# Nanobody variants along a strand of a DUF1797 protein

A histidine, set midway along a β-strand and touched by the nanobody's CDR3 loop, marked the binding site on the target, a DUF1797 family protein from Bacillaceae. All structures here were predicted, and every binding outcome was inferred from them without measurement.

Target sequence: MEFAKIRHLAEELKEVPYIGSDVTHVFKLEDRKLLSLKYSRDLKLFQVTRIEGQIVTDYTQAEQAAAEIQYVLESYSEK

Starting nanobody (VHH): EVQLVESGGGVVQPGGSLRLSCAASGFSLSIYSAYWYRQAAGIERELIASIKLSGRIYYVDSVKGRFTISRDNSENTMYLQMNSLRAEDTGLYYCAAERQIRGPYVETIAEYWGQGTLVTVSS

Predicted complex (target, then binder):
Amino acid sequence: MEFAKIRHLAEELKEVPYIGSDVTHVFKLEDRKLLSLKYSRDLKLFQVTRIEGQIVTDYTQAEQAAAEIQYVLESYSEK
Amino acid sequence: EVQLVESGGGVVQPGGSLRLSCAASGFSLSIYSAYWYRQAAGIERELIASIKLSGRIYYVDSVKGRFTISRDNSENTMYLQMNSLRAEDTGLYYCAAERQIRGPYVETIAEYWGQGTLVTVSS
């Protein structure tokens, strides 16, 4: 998946119009769910969760979150 | 402005009835699956009823036969009819709307939540 598309998906999360809504993008390869991405309005952070192990990393910028997501997806891809 | 607003909560005696409403504004509830949750003090939120886009309805066993979920798309509103209320039905009742968009590489889950309406069942 292209970085520009992942970054766009992250930027869209900031456009959710009110408190009390949650939008989550779940990234997958061959039906295996690898990562989820959401934006916390309370904390003003992108939260990337590696689903295996439930490890959460916070980022202030969409580009940072997209870079981790791209890295993990490329690392997992078979060539 | 996008919101879900619950109403219809209150105090009722055991065996009584209440009708909860969940009105959506700023978006069309007709393209979302709709849910009722409840939360008793000190306990995590429990899904109690849902109505999917397909029309499929789910109830948790503890409310089957007593509660009825419905949706009126022309009013952009979902309802929960609660009959034969019991003390254990006491709690904060939330409505929620969810939409899933599935793609080959990304699945998107959008959820909207109401603020909750309090139901108290006491003698």

Numbering runs sequentially along each chain, without an antibody scheme, and positions above 100 belong to the binder. In the starting model, binder Y105, E107, I109 and E111 in CDR3 and W113 in the framework paired through backbone hydrogen bonds with target K28, V26, T24, D22 and G20, respectively. Each candidate carried CDR3 mutations made on the incumbent, the best design so far, and was compared with it.

## The lysines and the paired backbone

The E107D+E111F candidate was predicted to bind better than the start. The shorter acid at 107 exchanged a salt bridge with target K33 for one with K28, against which it also packed. F111 removed a negative charge beside target D22, which gained a hydrogen bond from binder W113. Either mutation could have helped, and both were carried forward.

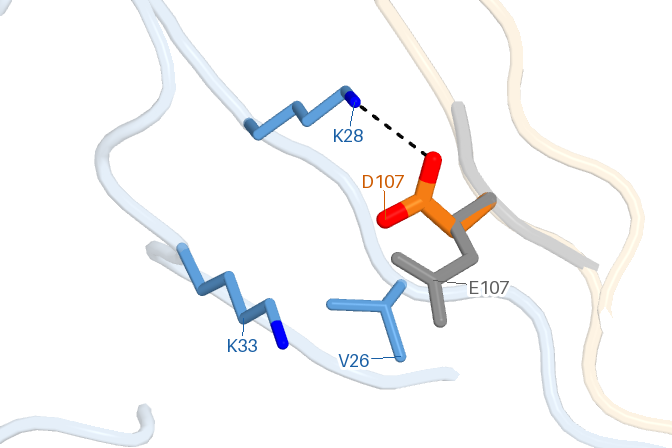
E107D is shown with target V26, K28 and K33, with the old side chain gray, the new one orange and target residues blue. Throughout, dashed lines are the polar contacts of just the one model drawn; the description keeps to bonds found in a majority of the models.

Of the incumbent and the Y105V+D107Y candidate, the better predicted binder was the incumbent. Backbone pairing survived, V105 touched target M1, and Y107 lay against V26, K28 and K33, hydrogen-bonding to the last. These additions apparently did not make up for losing the K28 salt bridge, the ring at 105, or both.

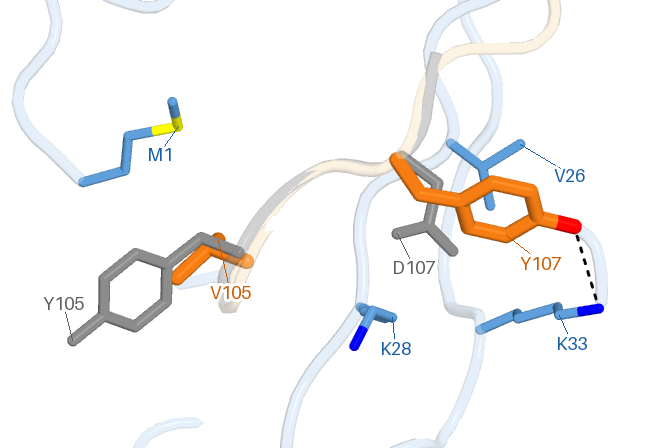
D107Y and Y105V are shown with target M1, V26, K28 and K33.

The G103D+I109T candidate's predicted affinity was essentially maintained, and the incumbent stayed. Both positions kept their backbone bonds, to target K28 and T24 respectively, which may explain why more polar side chains were tolerated here. Binder Y105 gained contact with target M1, while W113 lost its bond to D22.

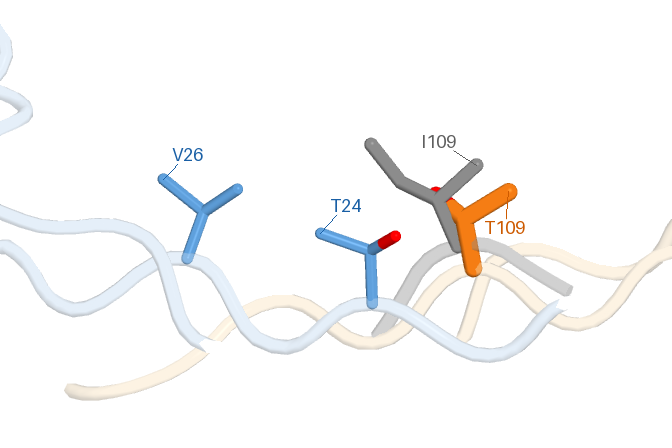
I109T is shown with target T24 and V26.

Applied to the incumbent, Y105R+Y112W strongly disfavored modelled binding. Y105 had paired with target K28, and Y112 had rested on S21. Arginine near a lysine could be repelled, and tryptophan needs more room than tyrosine, but the candidate could not be placed reliably enough to check either idea.

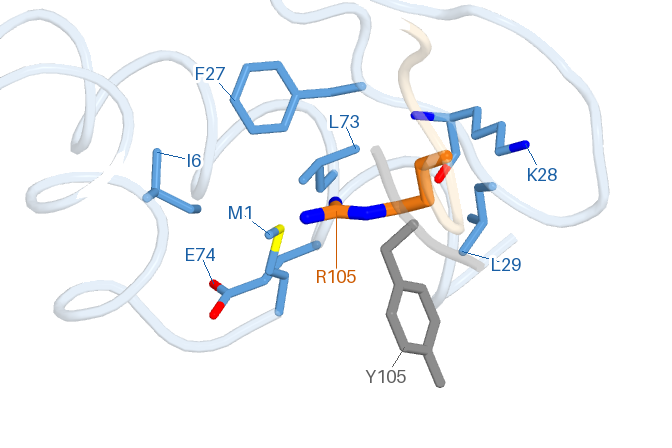
Y105R is overlaid on the incumbent's pose, near target M1, F27, K28 and L29.

## The middle of the strand

For D107Q+T108N, the prediction was much weaker binding. Glutamine removed the charge that had paired with target K28, while asparagine replaced a threonine that both packed against H25 and hydrogen-bonded to it. No dependable model of the complex emerged, so the cost could not be apportioned.

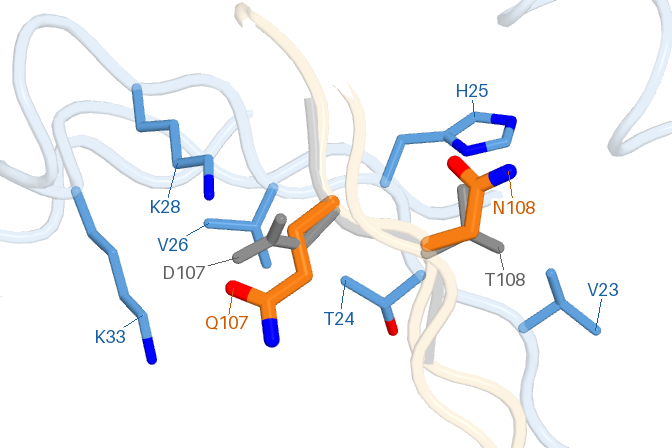
D107Q and T108N are shown with target H25, V26, K28 and K33.

Between the incumbent and Y105R+D107V+A110H, the prediction favored the incumbent by a wide margin. The mutations removed an acid and added a base near target K28, and enlarged an alanine that had only grazed D22 and V23. An electrostatic penalty was plausible, although the candidate's binding geometry remained uncertain.

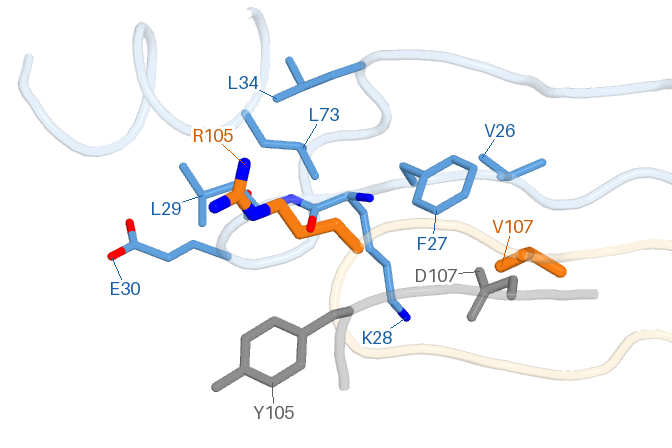
D107V and Y105R are overlaid on the incumbent's pose, near target V26, F27 and K28.

The T108H+I109Q candidate's computed affinity decreased sharply. H108 still packed against target H25 and hydrogen-bonded to it, and Q109 still paired with T24, so local contacts did not explain the drop. Farther along, binder W113 lost its bonds to G20 and D22, suggesting that the end of the pairing had loosened.

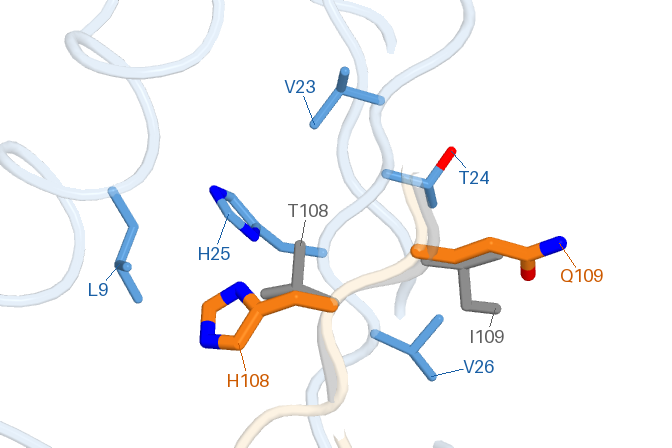
T108H and I109Q are shown with target L9, V23, T24, H25 and V26.

## The serine end of the strand

Introducing F111E+Y112N favored predicted binding. At target S21, a hydrogen bond from the small, polar N112 replaced tyrosine packing. Restoring E111 brought back the like charge beside D22, and binder W113 lost its bond to that residue, so the S21 bond seemed the likelier source of the gain, though it was not tested alone. This candidate became the incumbent, differing from the start by E107D+Y112N.

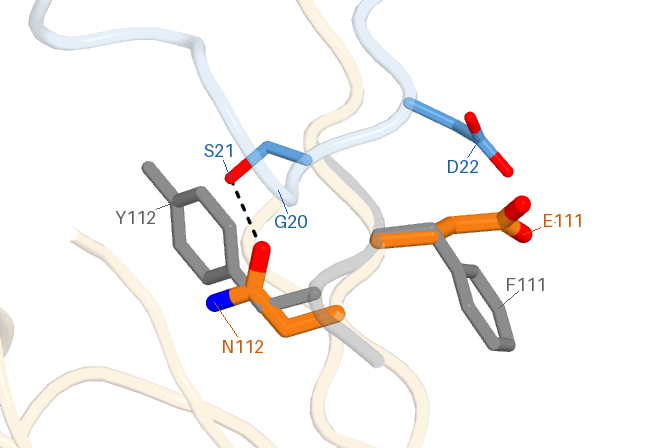
F111E and Y112N are shown with target G20, S21 and D22.

## Around target H25 and V23

The P104Y+T108F candidate was predicted to bind far worse, and its placement was unresolved. P104 had made little contact with target K28 but may have shaped the loop. Phenylalanine at 108 put a bulky ring without a hydroxyl where threonine had fitted against H25.

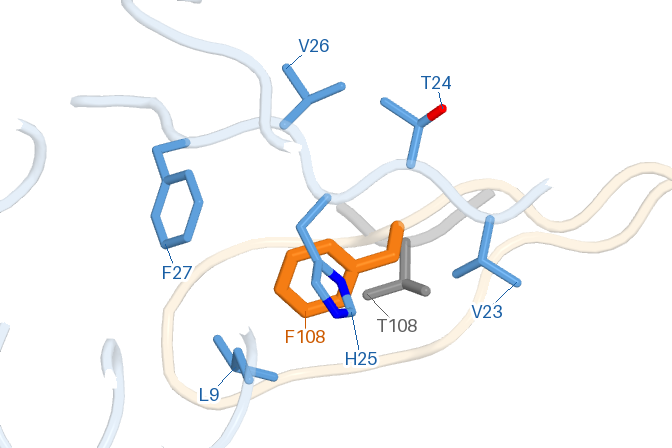
T108F is overlaid on the incumbent's pose, near target L9, V23, H25 and F27.

Of I109H+A110R and the incumbent, the latter was by far the better modelled binder. I109 had paired with target T24, and A110 had sat at the margin of D22 and V23. Losing a strand-favoring, β-branched residue or crowding in a long arginine might have disrupted the pairing, but no trustworthy structure was available to show it.

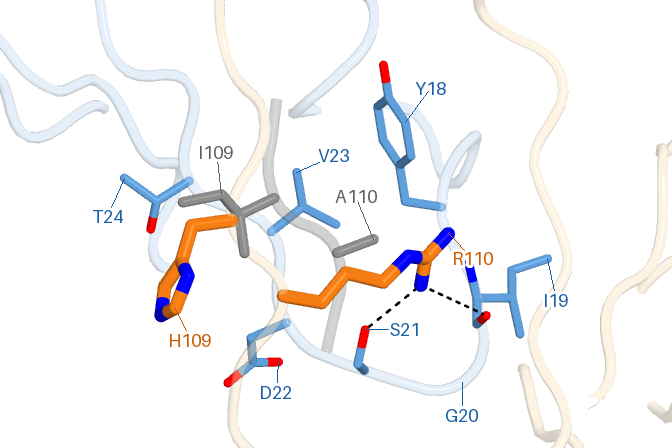
A110R and I109H are shown with target D22, V23 and T24.

## The charged flanks and the hydrophobic patch

The expected affinity of G103P+D107N fell steeply, with no well-defined complex. Both original residues had engaged target K28, G103 through a backbone hydrogen bond and D107 through its salt bridge. Asparagine kept roughly the shape of aspartate without its charge, while proline restricted a flexible backbone, and either could have been responsible.

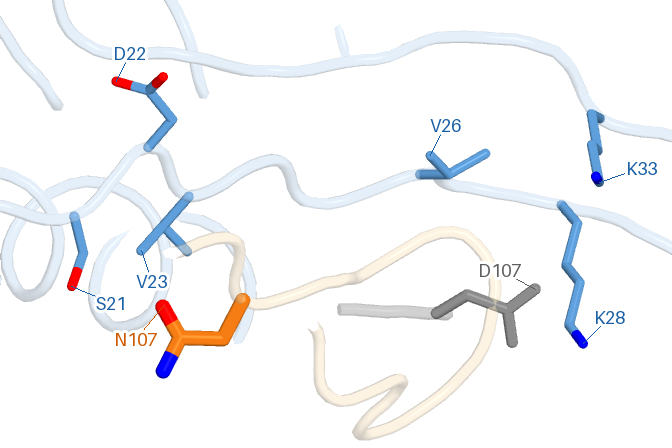
D107N is overlaid on the incumbent's pose, near target V26, K28 and K33.

On the incumbent, D107T+E111D+N112S heavily disfavored computed binding. Backbone bonds to target V26 and D22 persisted, but T107 lost the packing and salt bridge with K28, and the shorter S112 no longer hydrogen-bonded to S21. Backbone pairing alone therefore appeared unable to compensate for these side chains.

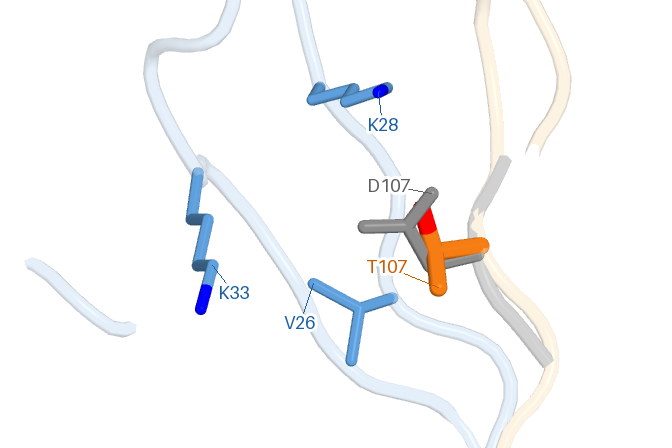
D107T is shown with target V26, K28 and K33.

The P104D+Y105W+E111R candidate was predicted to bind about as well as the incumbent and was not adopted. W105 spread across target M1, K5, I6, L9 and F27, while R111 removed the like charge at D22 and binder W113 regained its bond there. However, binder V106 lost contact with M1, binder R102 came close to the similarly charged K28, and D104 only brushed that lysine, as proline had. Gains and losses may have cancelled.

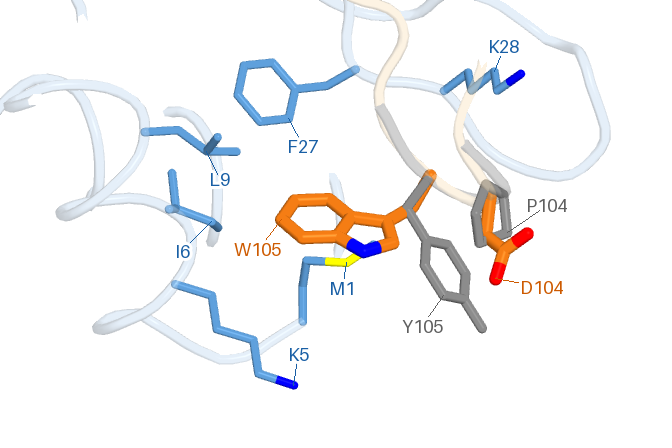
Y105W and P104D are shown with target M1, K5, I6, L9, F27 and K28.

Compared with Y105W+D107K, the incumbent was much the stronger predicted binder. The candidate had no reliable bound arrangement. Because W105 had been tolerated in other company, suspicion fell on the charge reversal at 107, which replaced the salt-bridge partner of target K28 with another lysine.

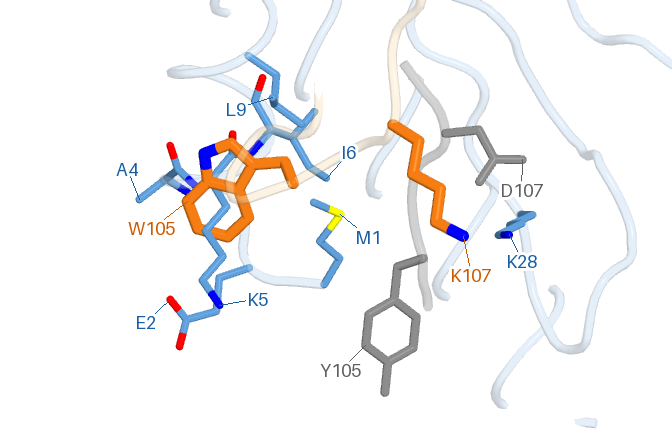
Y105W and D107K are overlaid on the incumbent's pose, near target M1, K5, L9 and K28.

## The face bearing target V23, H25 and F27

The V106I+A110I+N112H candidate's predicted affinity increased. I110 packed against target V23, which alanine had scarcely reached. I106 kept contact with M1, H25 and F27 but lost L9, and H112 preserved the hydrogen bond to S21. The hydrophobic contact at V23 was the most visible gain, although its effect was not isolated. All three mutations were carried forward.

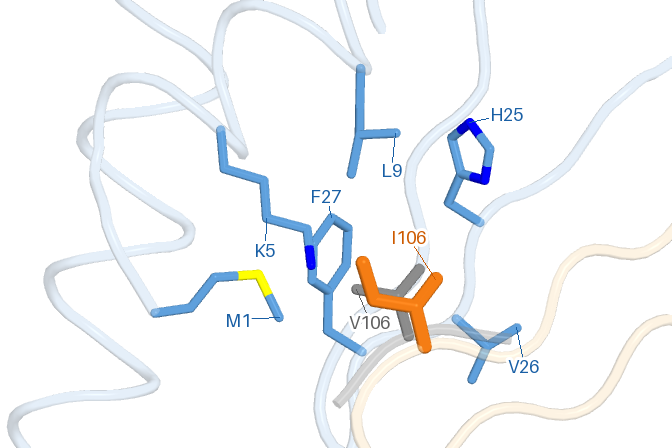
V106I is shown with target M1, L9, H25 and F27.

Applied to this incumbent, T108H+I110D greatly disfavored predicted binding. D110 gave up the packing on target V23 and placed an acid near D22. H108 retained the H25 contacts, while binder I109 gained packing on V26 and Y105 lost it on M1. The change at 110 offered a ready explanation, but H108 had also appeared in an earlier poor candidate.

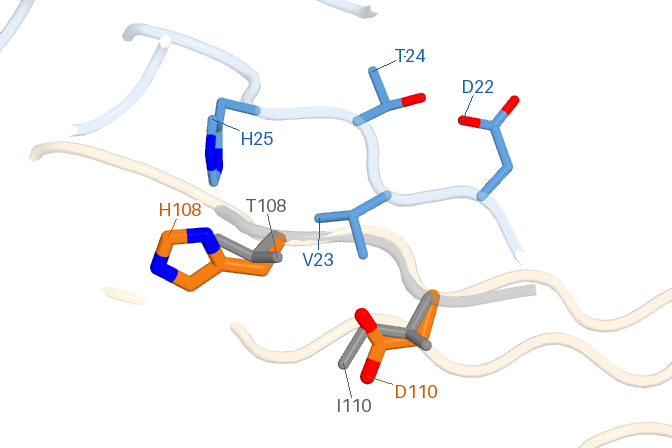
T108H and I110D are shown with target D22, V23, T24 and H25.

## The whole interface

The best design overall carried V106I+E107D+A110I+Y112H relative to the start. It was predicted to bind far better than the start, with moderate confidence in the modelled interface.

Final nanobody: EVQLVESGGGVVQPGGSLRLSCAASGFSLSIYSAYWYRQAAGIERELIASIKLSGRIYYVDSVKGRFTISRDNSENTMYLQMNSLRAEDTGLYYCAAERQIRGPYIDTIIEHWGQGTLVTVSS

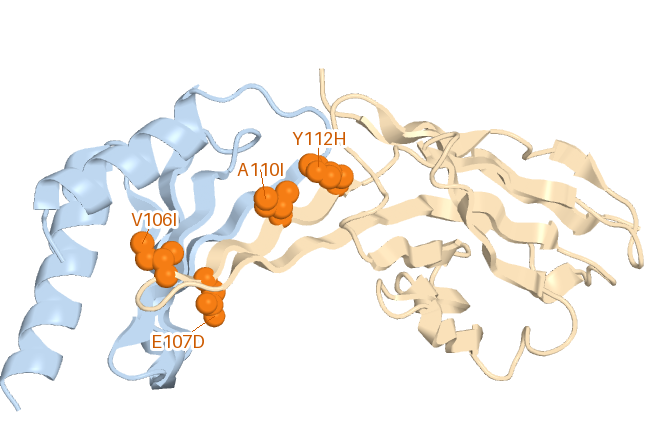
The final complex is shown with the target pale blue, the binder pale orange and side chains that differ from the start as orange spheres.

The predictions favored a binder whose positions 105, 107, 109, 111 and 113 paired with the target backbone from K28 to G20. Because mutations always came in groups, side-chain preferences remained inferences. The most consistent were an aspartate at 107 for target K28 and a compact threonine at 108 for H25. The favored design also had aliphatic residues at 106 for M1, H25 and F27 and at 110 for V23, while asparagine or histidine at 112 supplied a hydrogen bond to S21. Position 111 accepted acidic, aromatic and basic side chains, and 105 accepted tyrosine or tryptophan.

The predictions argued against neutral or positive residues at 107, larger replacements at 108, charged residues or histidine at 110, and arginine at 105. Extra packing alone did not reliably improve predicted binding.